The target is bacterial D,D-heptose 1,7-bisphosphate phosphatase: MSSAPAVFLDRDGTLNVQLVRNGTPYPPAALADFRLFPQAAAACRALKTAGYTLVVVTNQPDVGRGTQSQATVEAMHQRLRELIPEIDRIEVCYDPGRGEASRRRKPEPGMVLDAAAVLNLDLRRSWMVGDRWRDMDCGQRAGLRTILIDFAYGEPLRARPDYIAANIRHASEIILAHPLP

The starting design is a 74-residue minibinder: DLVERLRNPEVFVAVKRHVARRLSELLQRGVDVDDQIDAAQEVDDIYEEDGGEPEDEEALRTLERLYREVEAAR

Folding the sequences together gives this model.
């Protein structure tokens, strides 16, 4: 039995709508503000139907910083699983991002590697989809093909995306058109 | 001077974007800008943590330095 291909998905700006202030994206602060992009559920369903394992990988540093509660993030993730039941696993890192880098805080690939070990994933046939530089760098470090959903944040990119998409539906179409051997 | 102008959030964001674009261009040409990219990403992190206000003096000075470096690098 060969290991399975996966799509690793960022949460904010990929599946659910981010808040943008002065060109900078932020997560929703409350469960009431958590809402998916219109095509997110259908895109995930199409990827799952094509045989991809779906893994969410998200940095939620406001929890470690004390400006967001873990319970609120957990409630959002329960809601996310209800809205997109095709999600196989959610990896979250609460590290505040100051000082020592957690091996799990993107761009470190630890969340991707942990999910791959648990689910027996073939990273050479897998993708990272995200809207931030951390997602592109994380995907590259983990040996993934990368898709940037480009909201024109103007941030410094170290890792160039393999593809650029307008939204999660477009990203899913790119993935389905380029199956990796 | 540039630091004082950077206290205006619109100016700060514009300079930040310019620096990011220039660093990406230099990197693609093979110039070693790893330290500058690290510093620029740190400035972004501080700005995000400060809620989108350019309040941190060291971040303002770092951005000014990066701006001058990318302009000098051509």
């Amino acid at each position: 039995m060969s290991s399975a291909p996966a799509v690793f998905l960022d949460r904010d700006g990929t599946l659910n709508v981010q808040l943008v202030r002065n060109g900078t994206p932020y997560p929703p602060a409350a469960l009431a503000d958590f809402r998916l992009f219109p095509q997110a559920a259908a895109a995930c369903r199409a990827l799952k139907t094509a045989g991809y394992t779906l893994v969410v990988v998200t940095n939620q540093p406001d929890v470690g910083r004390g400006t967001q509660s873990q319970a609120t993030v957990e409630a959002m993730h329960q809601r996310l699983r209800e809205l997109i039941p095709e999600i196989d696993r959610i990896e979250v890192c609460y590290d505040p991002g100051r000082g020592e880098a957690s091996r799990r805080r993107k761009p470190e690939p630890g969340m991707v590697l942990d999910a791959a070990a648990v689910l027996n994933l073939d990273l050479r046939r897998s993708w990272m989809v995200g809207d931030r530089w951390r997602d592109m760098d994380c995907g590259q470090r983990a040996g993934l093909r990368t898709i940037l959903i480009d909201f024109a944040y103007g941030e410094p990119l170290r890792a160039r995306p393999d593809y650029i998409a307008a939204n999660i539906r477009h990203a899913s179409e790119i993935i389905l058109a380029h199956p990796l051997p | 001077d540039l630091v004082e102008r950077l206290r205006n959030p619109e100016v700060f964001v514009a300079v930040k974007r310019h620096v990011a674009r220039r660093l990406s261009e230099l990197l693609q040409r093979g110039v070693d800008v790893d330290d500058q990219i690290d510093a620029a990403q740190e400035v972004d992190d501080i700005y995000e943590e400060d809620g989108g206000e350019p309040e941190d003096e060291e971040a303002l000075r770092t951005l000014e330095r990066l701006y001058r470096e990318v302009e000098a690098a051509r």

Every structure and outcome here is a computed prediction, with no laboratory measurement behind it.

Which is predicted to bind more strongly, R17W/E48L or the starting design? The starting design, by far, so it stays. The binder's Arg17, in helix 2, only grazes the target, while Glu48, in helix 3, rests against target Thr24 and forms a salt bridge with Arg132, despite lying near the like-charged Glu155. The variant cannot be placed reliably on the target. Losing that salt bridge is a plausible cause, but the bulky tryptophan may also contribute.

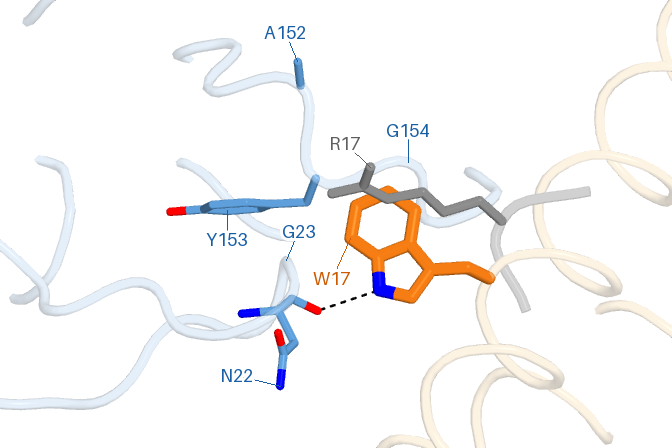
R17W near target Asn22, Gly23 and Ala152 to Gly154, with the old side chain gray, the new one orange and target residues blue. These views use one predicted model apiece and draw its polar contacts as dashes; the text follows the consensus of the predictions, so the two can differ.

Say we introduce A20S/Y47F: gain, loss or no real change in binding? A predicted gain, making this the best design so far. In helix 2, the binder's Ser20 keeps alanine's contacts with target Glu155 and Pro156 and adds a hydrogen bond to the Gly154 backbone. In helix 3, Phe47 settles against target Asn22, which tyrosine hardly reached, and binder Gly52 gains a backbone hydrogen bond to the same asparagine. Either substitution, or both, could account for the gain.

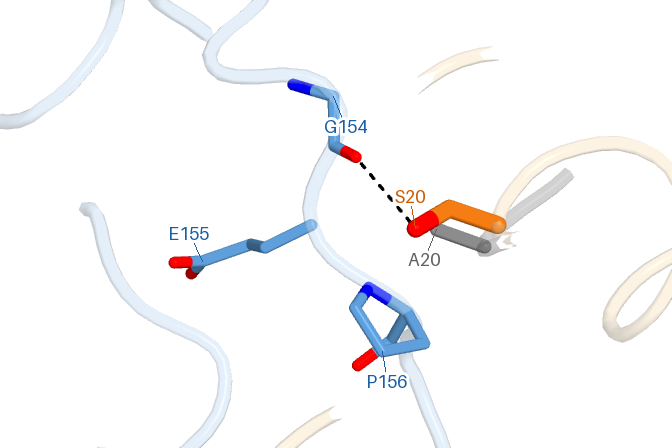
A20S beside target Gly154, Glu155 and Pro156.

What is the expected effect of V13E? It is expected to diminish binding and is dropped. Valine and glutamate at this helix 2 position both touch target Asn22, so the contacts alone do not explain the loss. Partly burying a charge may be the cost.

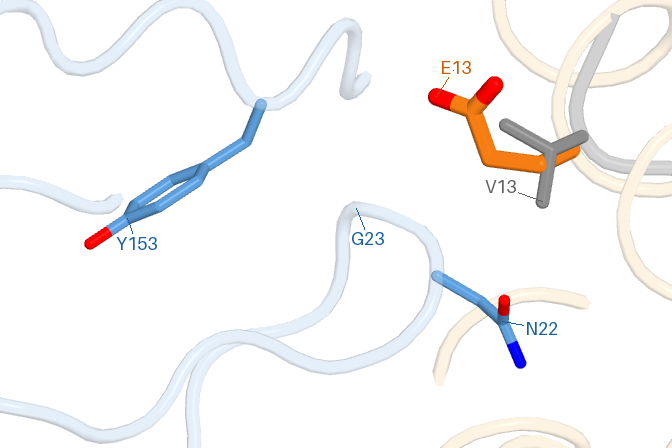
V13E with target Asn22, Gly23 and Tyr153.

True or false: P9V would boost affinity for the target? True, predicted affinity goes up, and the substitution is kept. The binder's Pro9, in helix 2, only brushes target Asn22, whereas Val9 sits against it. The closer fit probably helps, and replacing proline may also ease the helix backbone.

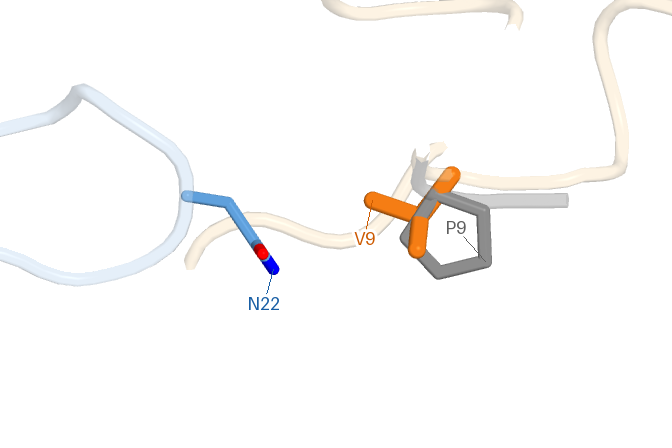
P9V beside target Asn22.

How does predicted affinity change with K16R/D45E? It holds about steady, and neither substitution is adopted. In binder helix 2, Arg16 makes a hydrogen bond to the backbone of target Tyr153, which lysine scarcely touched. In helix 3, Glu45 keeps aspartate's salt bridge with target Arg134, adds others with Arg65 and Arg105, and contacts Arg98. Meanwhile, binder Ala40 leaves target Pro156, and binder Asp44 moves clear of target Glu155. The added bonds bring no net benefit, perhaps because long, flexible side chains are costly to immobilize and strip of water.

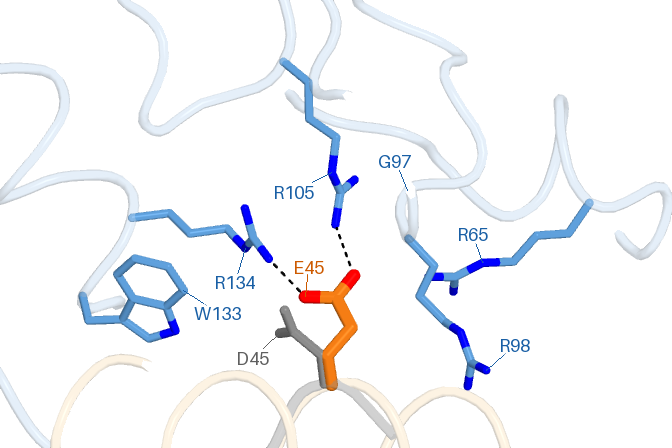
D45E among target Arg65, Arg98, Arg105 and Arg134.

Rank S20A/Q41E against the best design so far: which binds more strongly? The existing design is predicted to, and it stays. Binder Ala20 lacks the hydroxyl that bonded to the backbone of target Gly154. In helix 3, Glu41 retains glutamine's contact with target Trp133 but loses its hydrogen bond to the Pro156 backbone, gaining a salt bridge with Arg158 while approaching the negative Asp137. Both substitutions remove a side-chain hydrogen bond donor, a likely source of the loss, though their shares cannot be separated.

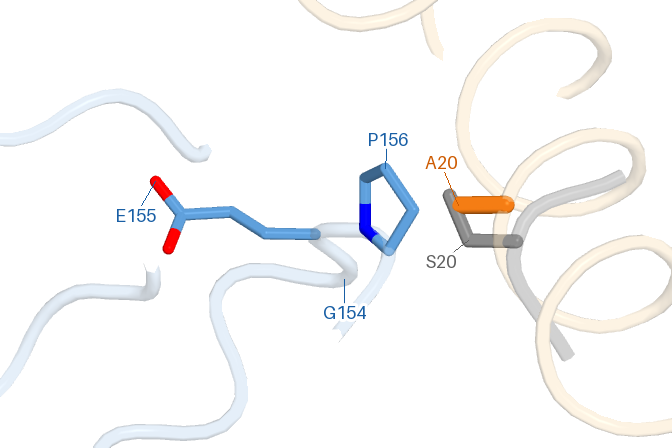
S20A next to target Gly154, Glu155 and Pro156.

Suppose the binder carries V9P/Q41E: gain, loss or no real change? A large predicted loss, so the variant is discarded. Binder Pro9 largely gives up the contact with target Asn22. Binder Glu41 again trades the bond to target Pro156 for a salt bridge with Arg158. Proline has already fared worse than valine here, so it probably bears part of the blame. A second setback involving Glu41 suggests, without proving, that its salt bridge is a poor exchange.

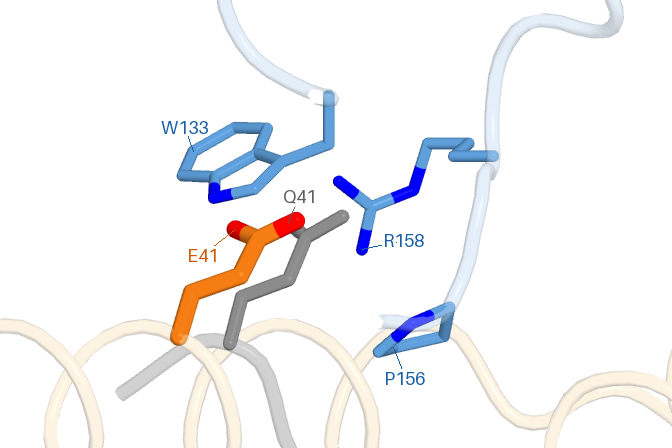
Q41E with target Trp133, Pro156 and Arg158.

What should we expect G52I to do to binding? It is expected to weaken binding greatly, and glycine stays. The binder's Gly52 lies in a loop and makes backbone hydrogen bonds to target Asn22 and Tyr26. Ile52 loses both and only skims Arg21 and Asn22. A new salt bridge between binder Glu48 and target Arg134 does not compensate. The large, branched side chain seems to keep the loop from approaching closely enough to bond.

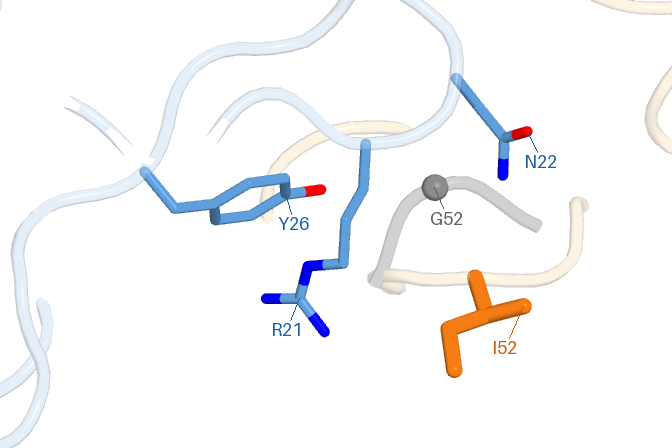
G52I near target Arg21, Asn22 and Tyr26.

True or false: V13P/D38L would raise affinity? False; predicted affinity drops sharply, and neither substitution is kept. Beforehand, binder Val13 contacts target Asn22, and Asp38 in binder helix 3 pairs with target Arg158. Afterward, no dependable bound arrangement emerges. Proline may distort helix 2, and leucine cannot form a salt bridge, so either could be responsible.

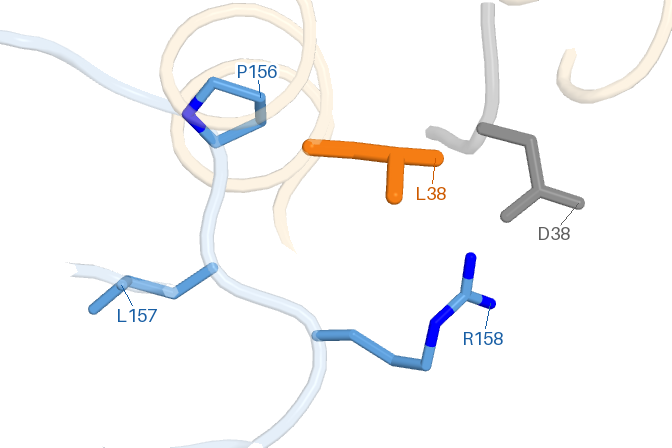
D38L near target Pro156, Leu157 and Arg158, with the variant overlaid on the earlier design's bound position.

What happens to predicted affinity with Q28D/G52A? It rises, and this variant becomes the best design so far. In binder helix 2, Gln28 simply lies against target Arg160, whereas Asp28 forms a salt bridge with it. In the binder's loop, Ala52 preserves the backbone hydrogen bonds to target Asn22 and Tyr26 and adds packing against Arg21 and Tyr26. A methyl group apparently fits where isoleucine does not. Both changes look helpful, though neither is tested alone, and the gain comes despite binder Ala40 losing touch with target Pro156.

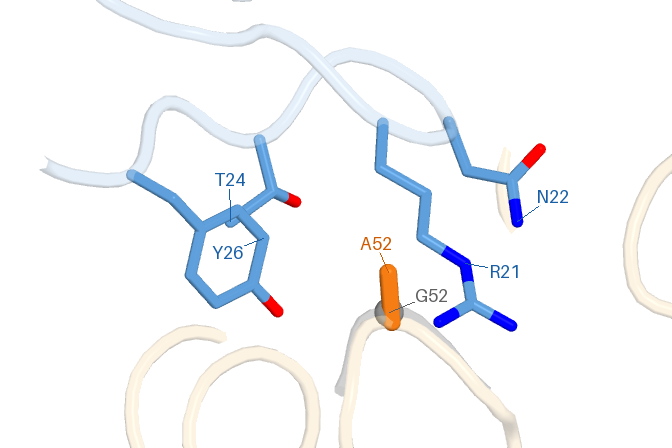
G52A with target Arg21, Asn22, Thr24 and Tyr26.

Which binds more strongly, R17M or the best design so far? Neither; they look about equivalent in the prediction, so arginine remains. The binder's Arg17 now lies against target Gly154 and donates a hydrogen bond to the Ala152 backbone. Met17 keeps only the Gly154 contact, while binder Ser20 gains a bond to the backbone of target Glu155. Arginine's charge therefore seems dispensable, hinting that R17W/E48L suffers instead from tryptophan's bulk or the loss of Glu48.

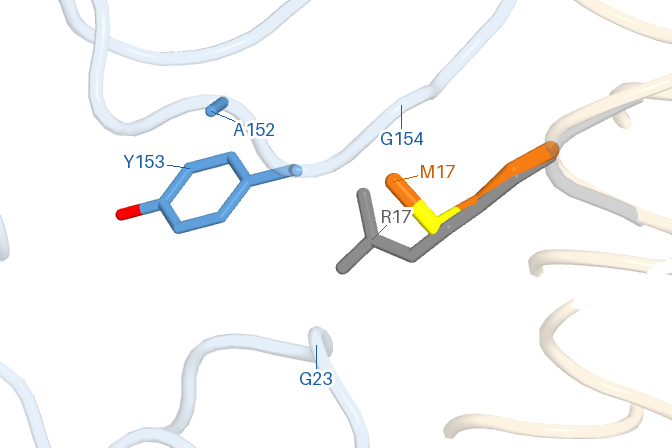
R17M beside target Gly23, Ala152, Tyr153 and Gly154.

Say we make D45E/F47Y: gain, loss or no real change? A large predicted loss, and the variant is set aside. Binder Glu45 still pairs with target Arg134, adding a salt bridge with Arg105 and a hydrogen bond to the Arg98 backbone. But binder Tyr47 loses phenylalanine's snug contact with target Asn22, and binder Val9 also leaves that residue. The binder's Gln41 and Glu48 lose hydrogen bonds to target Pro156 and Tyr26, respectively. Since D45E is tolerated alongside K16R, tyrosine's added hydroxyl is the likelier culprit, though it is not isolated.

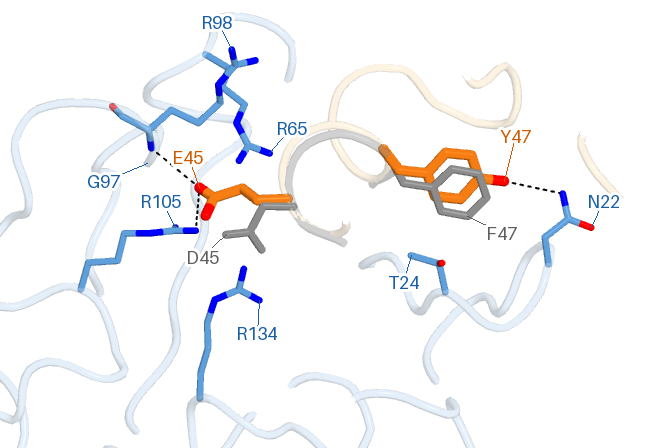
D45E/F47Y with target Asn22, Thr24, Arg98, Arg105 and Arg134.

What effect is D38W expected to have? Much weaker predicted binding, so aspartate is retained. The binder's salt bridge from position 38 to target Arg158 becomes impossible, and the variant finds no convincing placement. Both hydrophobic replacements tried here accompany this result, suggesting that the negative charge matters, although added bulk could also interfere.

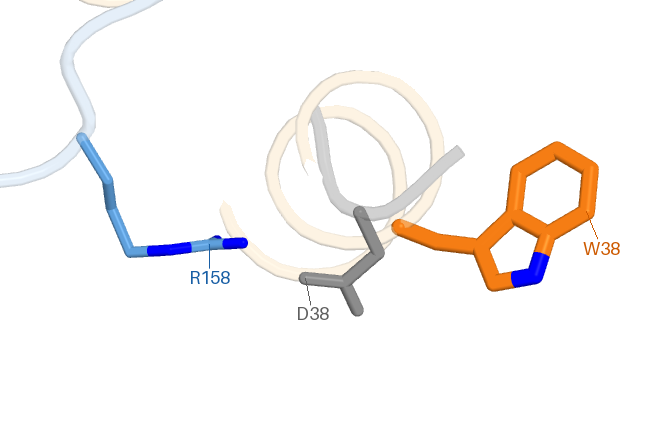
D38W beside target Arg158, with the variant superimposed on the earlier design's bound position.

True or false: K16R/S24A would improve affinity? False; modelled affinity falls steeply, and both substitutions are dropped. In helix 2, binder Ser24 has a backbone hydrogen bond with target Arg160, whereas Ala24 contacts Pro156 instead. Binder Arg16 bonds to target Thr24, where lysine only grazed Tyr153 and Gly154. The whole binder shifts, making new contacts with target Pro156 and Arg65 but losing hydrogen bonds to Ala152 and Gly154. Because K16R is tolerated alongside D45E, Ser24 may help set the binder's position, but this pairing cannot establish that.

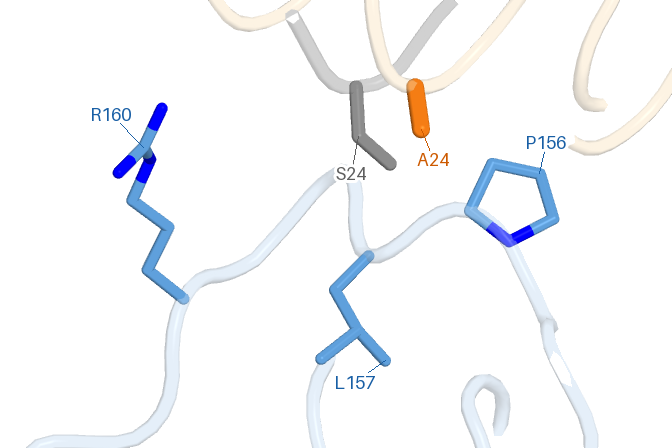
S24A near target Pro156, Leu157 and Arg160.

How does predicted affinity respond to A52L? It falls a long way, and alanine stays. Binder Leu52 makes no lasting contact, forfeiting alanine's packing against target Arg21 and Tyr26 and its backbone bonds to Asn22 and Tyr26. Nearby, binder Phe47 and Glu48 lose their hold on those same two residues. As with isoleucine, the side chain appears too large for this close approach.

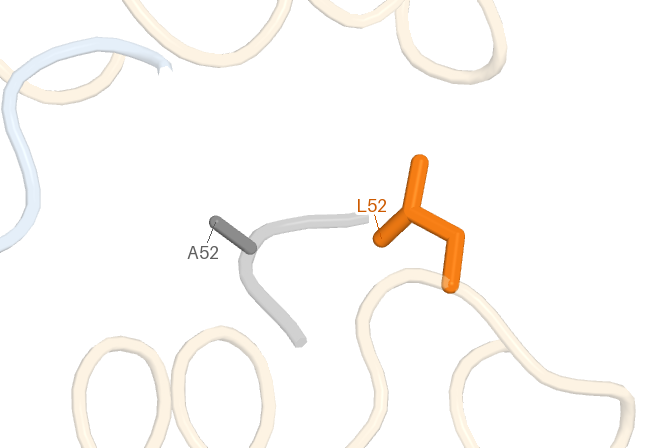
A52L, with the old binder overlaid on the new bound position and no target residue near enough to draw.

The best design overall carries P9V/A20S/Q28D/Y47F/G52A and is predicted to bind far better than the start, with a confidently modelled interface: DLVERLRNVEVFVAVKRHVSRRLSELLDRGVDVDDQIDAAQEVDDIFEEDGAEPEDEEALRTLERLYREVEAAR

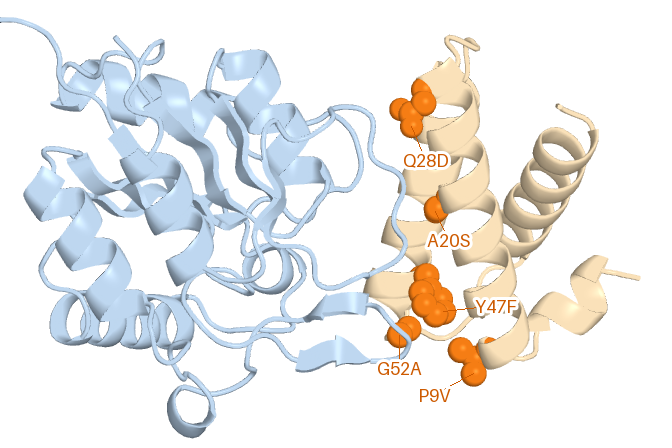
The final complex, with the target pale blue, the binder pale orange and side chains that differ from the start as orange spheres.

The predictions favor a binder that meets this target's arginines with acidic side chains: binder Asp28 with target Arg160, Asp34 and Asp38 with Arg158, Asp45 with Arg134, Glu48 with Arg132, and Glu49 with Arg65 and Arg98. Of these, Asp38 has the most direct support. They also favor neutral donors, binder Ser20 and Gln41, facing the target backbone at Gly154 and Pro156, and probably serine at binder position 24. Around target Asn22, they prefer the binder's nonpolar Val9, Val13 and Phe47. Binder position 52 does best with a small residue, such as alanine, that lets its backbone reach target Asn22 and Tyr26, while position 17 accepts arginine or methionine.

In the binder, the predictions disfavor bulk at 52, large hydrophobic groups at 38, glutamate at 13 and proline at 9, and less certainly glutamate at 41 and tyrosine at 47. Extra salt bridges alone promise no predicted gain, particularly when hydrogen bonds involving the backbone are lost along the way.